Student: The target is an Immunity protein 63 domain-containing protein from Eubacteriales, and the binder is a nanobody.

Target: MLSTEELKKYVYNEIRTNLGDVNYDKLFFKEGTDNSVEGTYIFSKYNEYHILYTEKGRIRSDILTDDKREVLWHAVQVISVEIIMNFAILNREKGKDFRRAFFAKEIEVFSLFGEDFEKRKKEEIEIILKDNPYNDV

Starting nanobody: EVQLVESGGGVVQPGGSLRLSCAASGFTISNYIMYWYRQAAGIERELIATIFPNGKTFYVDSVKGRFTISRDNSENTMYLQMNSLRAEDTGLYYCARFNFKGDQNLYWGQGTLVTVSS

Predicted complex (target, then binder):
């Protein structure tokens, strides 16, 4: 079980190695939340890793895990959204669903962190598209 | 100041090869996601290749197997090796760097022209 500081070093090392210099403004490694600062709060306590997603001063979810790779999964989601959104906006094919560019780049980004991340992301996208098929207009 | 300068464009016959260079200054190229784009006349620009800081590369289907993105960190330069060139590869080729400061624009070079004609 890693300490909060060791967990931070693990996550930052993985992200920097794969994605380089990126924006960490929404990711915090400390116990609890700061009501005025929206973001994701990650800490280690009681032999568990805690991941608190906040929005508008409220906790939207509280995830518990003993697996540092699960922590990394959630950290990558927070960090990568800006990269993927900027790509999708700049590279949207005319007459195609915006999500085509977004999901394709999301799979590429997550694949940098291993086959498990790639497979999991593909499965998530399949579920989304089953309920909400592409709408090319 | 971030600057990207492309070079190596020219005229080549179908089936030929060219190697494009993107010299970077103002930043360390291996710390950023880097891209090659191209733009044919009258068409919107198209992303064709990506290299991530960890060295992993991705290509669009139209160039897979023919084009190779690489970089030389000691020269702070990115390359695009283009083989088996086709007429549809004609266009202005740009290198670009990811911008993480909340501006949704990439940093762009001025471009280098590639013409594939017999």
């Amino acid at each position: 079980m890693l300490s909060t500081e060791e967990l931070k070093k693990y996550v930052y090392n993985e992200i920097r190695t794969n994605l380089g210099d990126v924006n960490y403004d929404k990711l915090f490694f400390k116990e609890g939340t700061d009501n005025s600062v929206e973001g994701t709060y990650i800490f280690s306590k009681y032999n568990e890793y805690h991941i608190l997603y906040t929005e508008k001063g409220r906790i939207r979810s509280d995830i518990l895990t003993d697996d540092k790779r699960e922590v990394l999964w959630h950290a990558v989601q927070v960090i990568s959204v800006e990269i993927i959104m900027n790509f999708a906006i700049l590279n949207r094919e005319k007459g195609k669903d915006f999500r085509r560019a977004f999901f394709a780049k999301e799979i590429e980004v997550f694949s940098l962190f291993g086959e498990d991340f790639e497979k999991r992301k593909k499965e998530e996208i399949e579920i989304i598209l089953k309920d909400n098929p592409y709408n090319d207009v | 100041e971030v600057q990207l300068v492309e070079s190596g464009g020219g005229v080549v016959q179908p089936g030929g090869s060219l190697r494009l260079s993107c010299a970077a200054s103002g930043f360390t190229i291996s710390n950023y996601i880097m891209y090659w784009y191209r733009q044919a006349a009258g068409i919107e620009r198209e992303l064709i290749a990506t290299i991530f800081p960890n060295g992993k590369t991705f290509y669009v289907d139209s160039v897979k197997g023919r084009f190779t993105i690489s970089r030389d960190n000691s020269e702070n330069t990115m390359y695009l090796q283009m083989n088996s060139l086709r007429a549809e590869d004609t266009g202005l080729y740009y290198c670009a760097r990811f911008n993480f400061k909340g501006d949704q624009n990439l940093y762009w070079g001025q471009g280098t022209l590639v013409t594939v004609s017999s």

How does the starting design sit?

Tutor: All the structures and outcomes here are computed, and none is measured. Numbering runs sequentially along each chain, without an antibody scheme. The nanobody's CDR1 meets the target's loop at D21 and a helix at I83. CDR2 lies against target T17 through G20 and the helix carrying E108 and L112. CDR3 reaches target D21, V22, I83, N86 and L90, while framework residues Y37 and L47 touch target N91 and F87, respectively.

Student: In CDR3, F98 rests against target I83. What does F98Y do?

Tutor: The modelled interface improves greatly, and this mutant becomes the baseline, the design that further substitutions are made on and compared with. Y98 keeps the I83 contact and forms a hydrogen bond with target E82. The ring probably preserves the packing while its hydroxyl suits the polar surroundings.

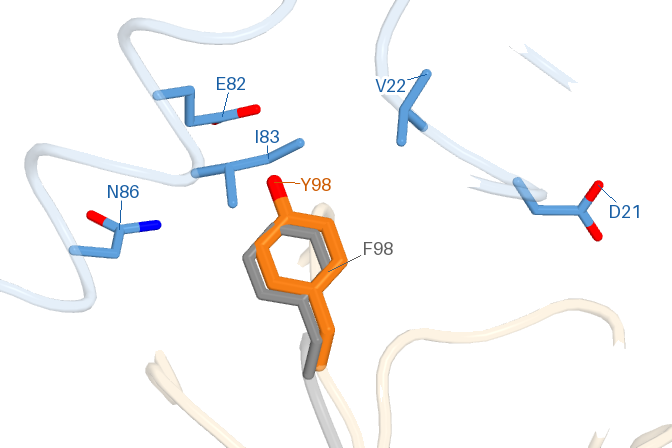
F98Y is shown with the old side chain gray, the new one orange, and target D21, V22, E82, I83 and N86 blue. In every panel, a dashed line is a polar contact in that particular model; a bond that most other predictions lack is treated as absent in the text.

Student: The baseline's F100 lies along target loop residues D21, V22 and N23. What about F100Q?

Tutor: It is predicted to be harmless but no better, so the baseline stays. Q100 touches only V22. Binder Y98 also reaches V22 but loses its bond to E82, and the binder's L47 backbone bonds to target N91. These gains and losses may offset each other.

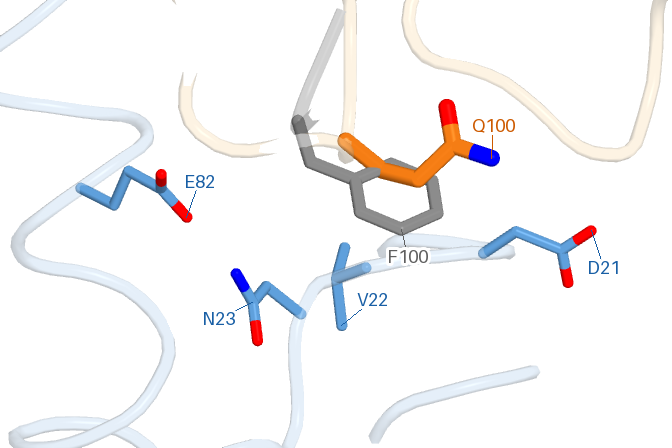
F100Q appears beside target D21, V22, N23 and E82.

Student: N54 in CDR2 hydrogen-bonds to target N18 and pairs backbone to backbone with T17. How does N54Y fare?

Tutor: It comes out far behind in the prediction. No reliable pose emerges, so its contacts are unknown. A large ring plausibly cannot fit where the small amide nestles against this helix.

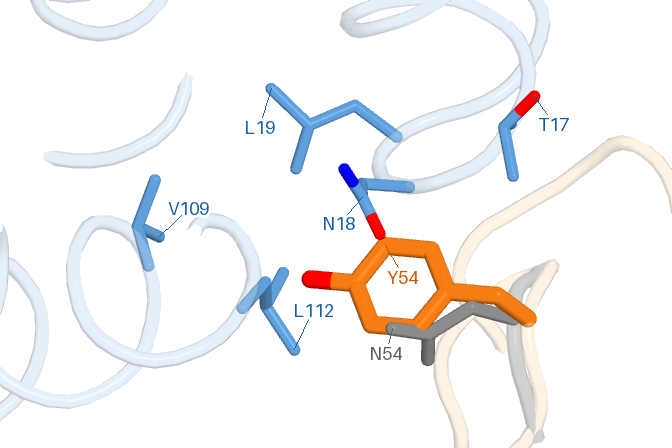
The N54Y mutant is laid onto the baseline's pose, near target T17, N18, L19, V109 and L112.

Student: I33 in CDR1 touches target I83. What happens with I33F?

Tutor: The substitution is computed to be strongly unfavorable, and the nanobody cannot be placed with confidence. Phenylalanine is hydrophobic too, but its broad ring may be the wrong shape for this spot.

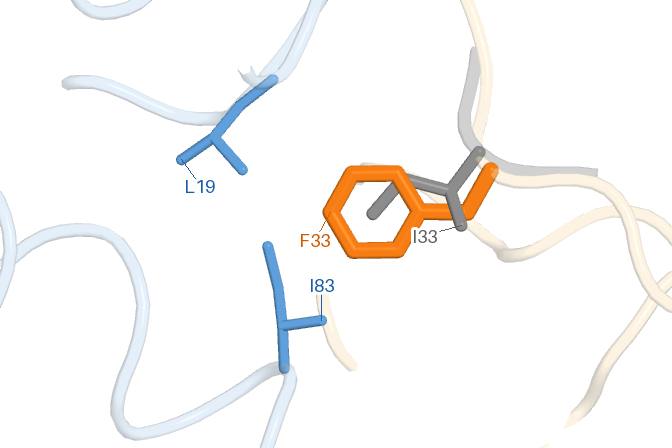
I33F is shown with target L19 and I83.

Student: F52 in CDR2 sits among target L19, V109 and L112. And F52M?

Tutor: That mutant underperforms in silico. M52 retains only L112, and binder Y98 loses its bond to target E82. A flexible chain seems to cover this hydrophobic patch less well than a ring.

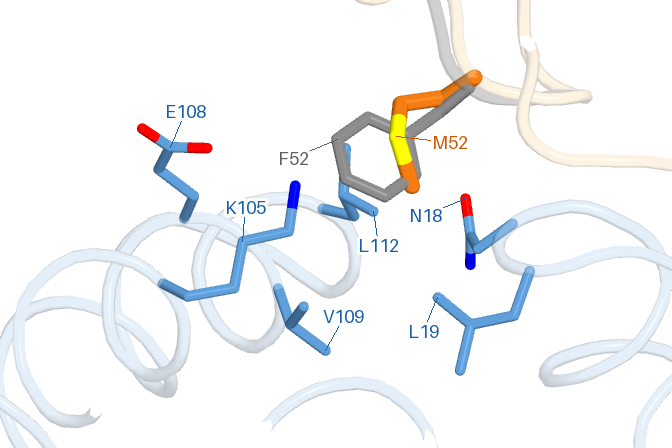
F52M is drawn among target residues including L19, V109 and L112.

Student: N31 in CDR1 makes a backbone hydrogen bond with the backbone of target D21. Does N31S matter?

Tutor: The prediction is essentially unchanged, and N31 stays. Serine keeps that bond, which needs no particular side chain. Binder Y98 again loses its bond to target E82, suggesting that this bond alone does not explain the benefit of F98Y.

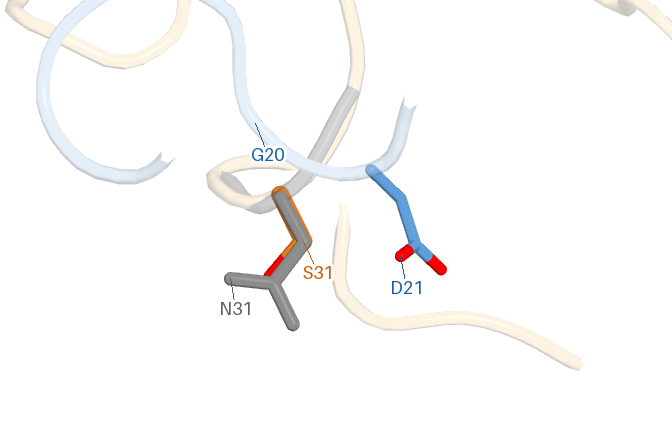
N31S appears next to target G20 and D21.

Student: What about N31Y, at that same backbone contact with D21?

Tutor: The modelled interface deteriorates. The backbone bond survives, and binder N105 even gains a contact with target L90, so the contacts do not explain the decline.

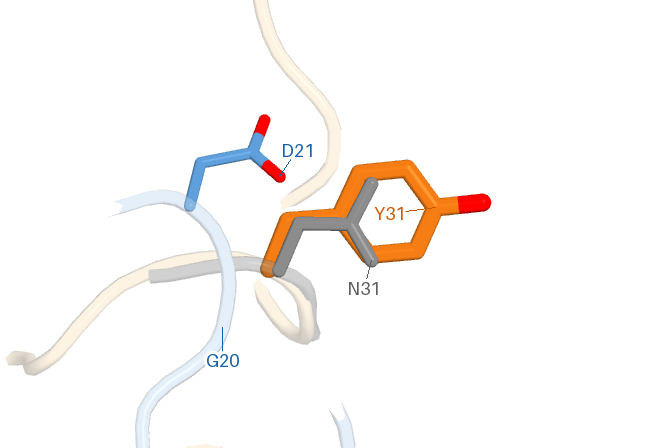
N31Y appears next to target G20 and D21.

Student: Back at binder I33, against target I83, how does I33L do?

Tutor: It is predicted to be very harmful, leaving no trustworthy pose. Leucine matches isoleucine in size but branches one carbon farther from the backbone. Exact shape therefore seems to matter, either for meeting the target or for supporting the nanobody's own loop.

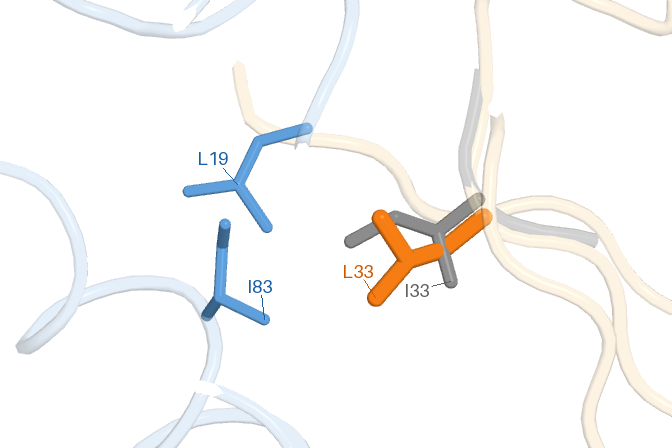
I33L is shown with target L19 and I83.

Student: Binder F100 still touches target D21, V22 and N23. What does F100P give?

Tutor: It comes out ahead in the prediction and joins F98Y in the baseline. P100 touches V22, and its backbone hydrogen-bonds to N23. Binder Y98 and Q104 gain contacts with target V22 and N86, respectively, and the binder's L47 backbone bonds to target N91. A more compact residue may let CDR3 settle closer.

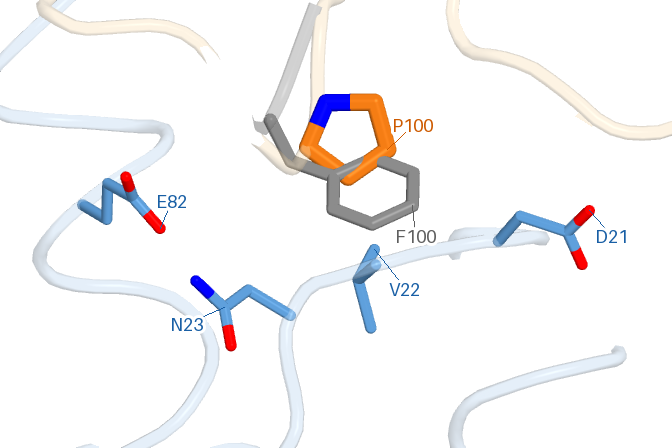
F100P is drawn beside target D21, V22, N23 and E82.

Student: F58 in CDR2 leans on target E108. What follows from F58E?

Tutor: The modelled interface deteriorates sharply. E58 still touches E108, bringing negative charges together, and their repulsion is the likely cause. Binder T50 also loses a hydrogen bond to target K105, while binder F52 and Q104 lose touch with target V109 and N86.

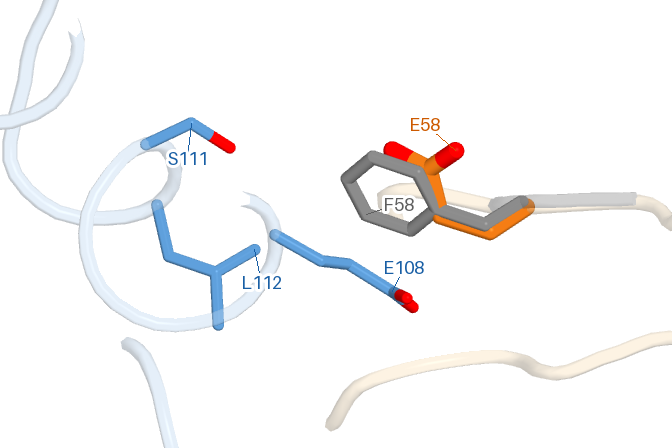
F58E is shown with target E108, S111 and L112.

Student: And F52Y, where the binder's ring meets target L19, V109 and L112?

Tutor: This mutant outperforms the baseline in silico by a wide margin and replaces it. Y52 keeps L19 and L112 and trades V109 for target E108, with which it forms a hydrogen bond. Binder F58 gains target L112, though the bond from binder T50 to target K105 goes. Tyrosine probably suits a hydrophobic patch with an acidic rim, offering a ring to one and a hydroxyl to the other.

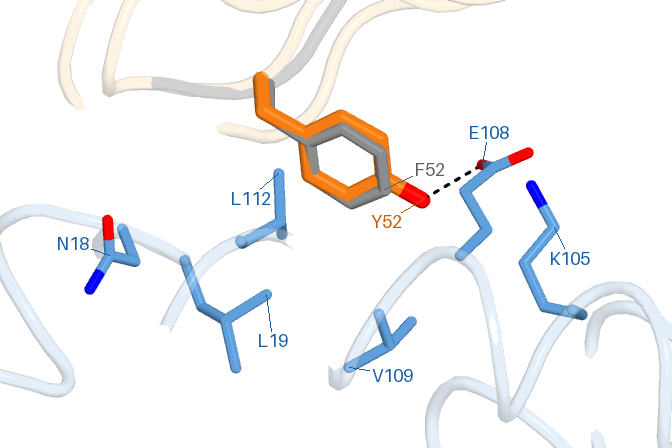
F52Y is drawn among target residues including L19, E108, V109 and L112.

Student: Binder P100 now rests on target D21 and V22. How does P100A compare?

Tutor: It comes out about level, so proline stays. Alanine only grazes D21, V22 and N23, while binder Y98 picks up target N86. Neither proline's rigid ring nor extensive packing seems essential here.

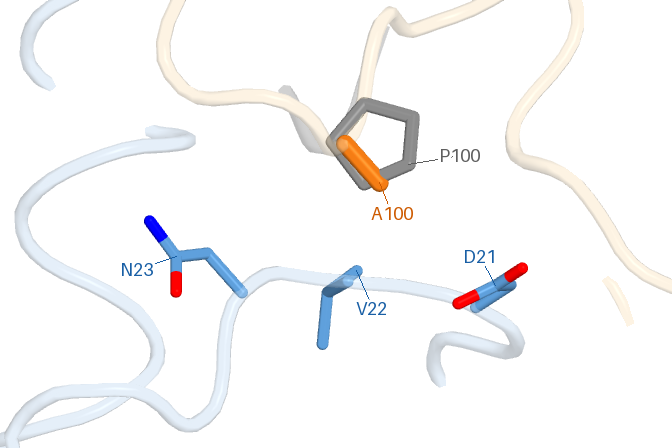
P100A appears beside target D21, V22 and N23.

Student: What if the binder's contact with target I83 is changed by I33R?

Tutor: That is computed to be highly unfavorable. R33 gives up I83 and bonds to the backbone of target L19. Binder N54 and K56 gain bonds to the target backbone at L112 and S111, but binder N31 and Y32 lose theirs to target D21, as does Y37 to target N91. The long, charged chain probably disturbs a close fit that isoleucine provides.

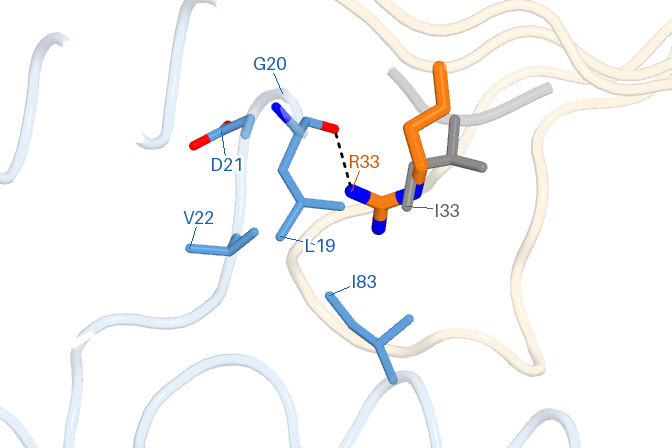
I33R is shown with target L19, G20, D21, V22 and I83.

Student: Returning to binder P100, against target D21 and V22, what about P100L?

Tutor: It is predicted to be harmless, without enough gain to change the baseline. Leucine keeps both contacts, and the backbone of binder G102 bonds to target N86. There appears to be room for a medium-sized side chain.

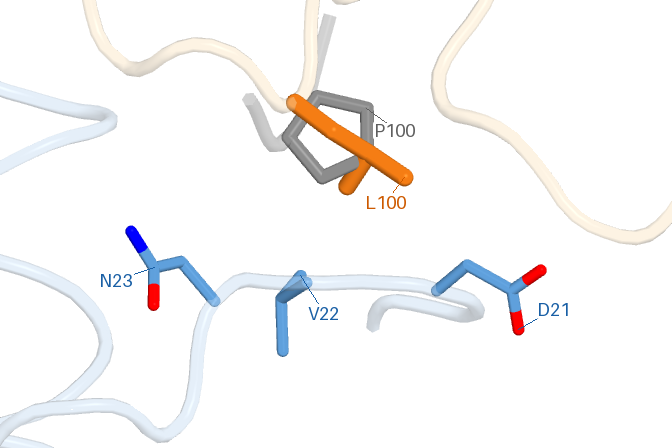
P100L is drawn near target D21, V22 and N23.

Student: And P100N, facing the same target D21 and V22?

Tutor: The substitution is computed to be neutral, and proline remains. Asparagine also touches both residues, so polarity seems to matter little at this position.

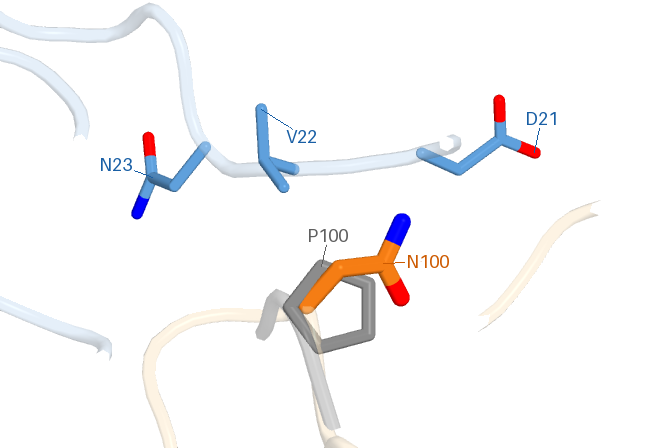
P100N is shown near target D21, V22 and N23.

Student: Which design is best overall?

Tutor: The one carrying F52Y, F98Y and F100P comes out far ahead of the start, with a confidently predicted interface.

Final nanobody: EVQLVESGGGVVQPGGSLRLSCAASGFTISNYIMYWYRQAAGIERELIATIYPNGKTFYVDSVKGRFTISRDNSENTMYLQMNSLRAEDTGLYYCARYNPKGDQNLYWGQGTLVTVSS

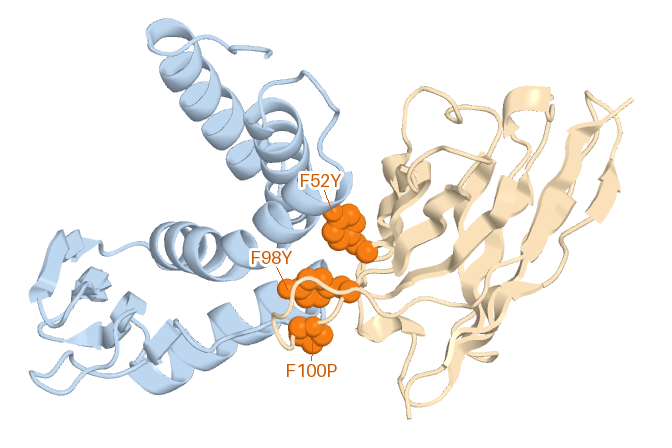
The whole final complex shows the target in pale blue and the binder in pale orange, with side chains that differ from the start as orange spheres.

Student: So what does this target want from a binder?

Tutor: The predictions favor tyrosine at binder positions 52 and 98. Y52 covers target L19 and L112 while bonding to E108. Y98 lies against target V22 and I83, although its bond to E82 is absent from the final model.

They also favor keeping the binder's isoleucine at 33 against target I83, its small, hydrogen-bonding asparagine at 54 against target T17 and N18, and its uncharged ring at 58 against target E108 and L112. Binder Y32 and Y37 bond to target D21 and N91, but no mutant tests them directly. Position 100 is tolerant, with alanine, leucine and asparagine each about matching proline.

On the binder, the predictions argue against phenylalanine, arginine or even leucine at 33, tyrosine at 31 or 54, methionine at 52, and a negative charge at 58 beside target E108.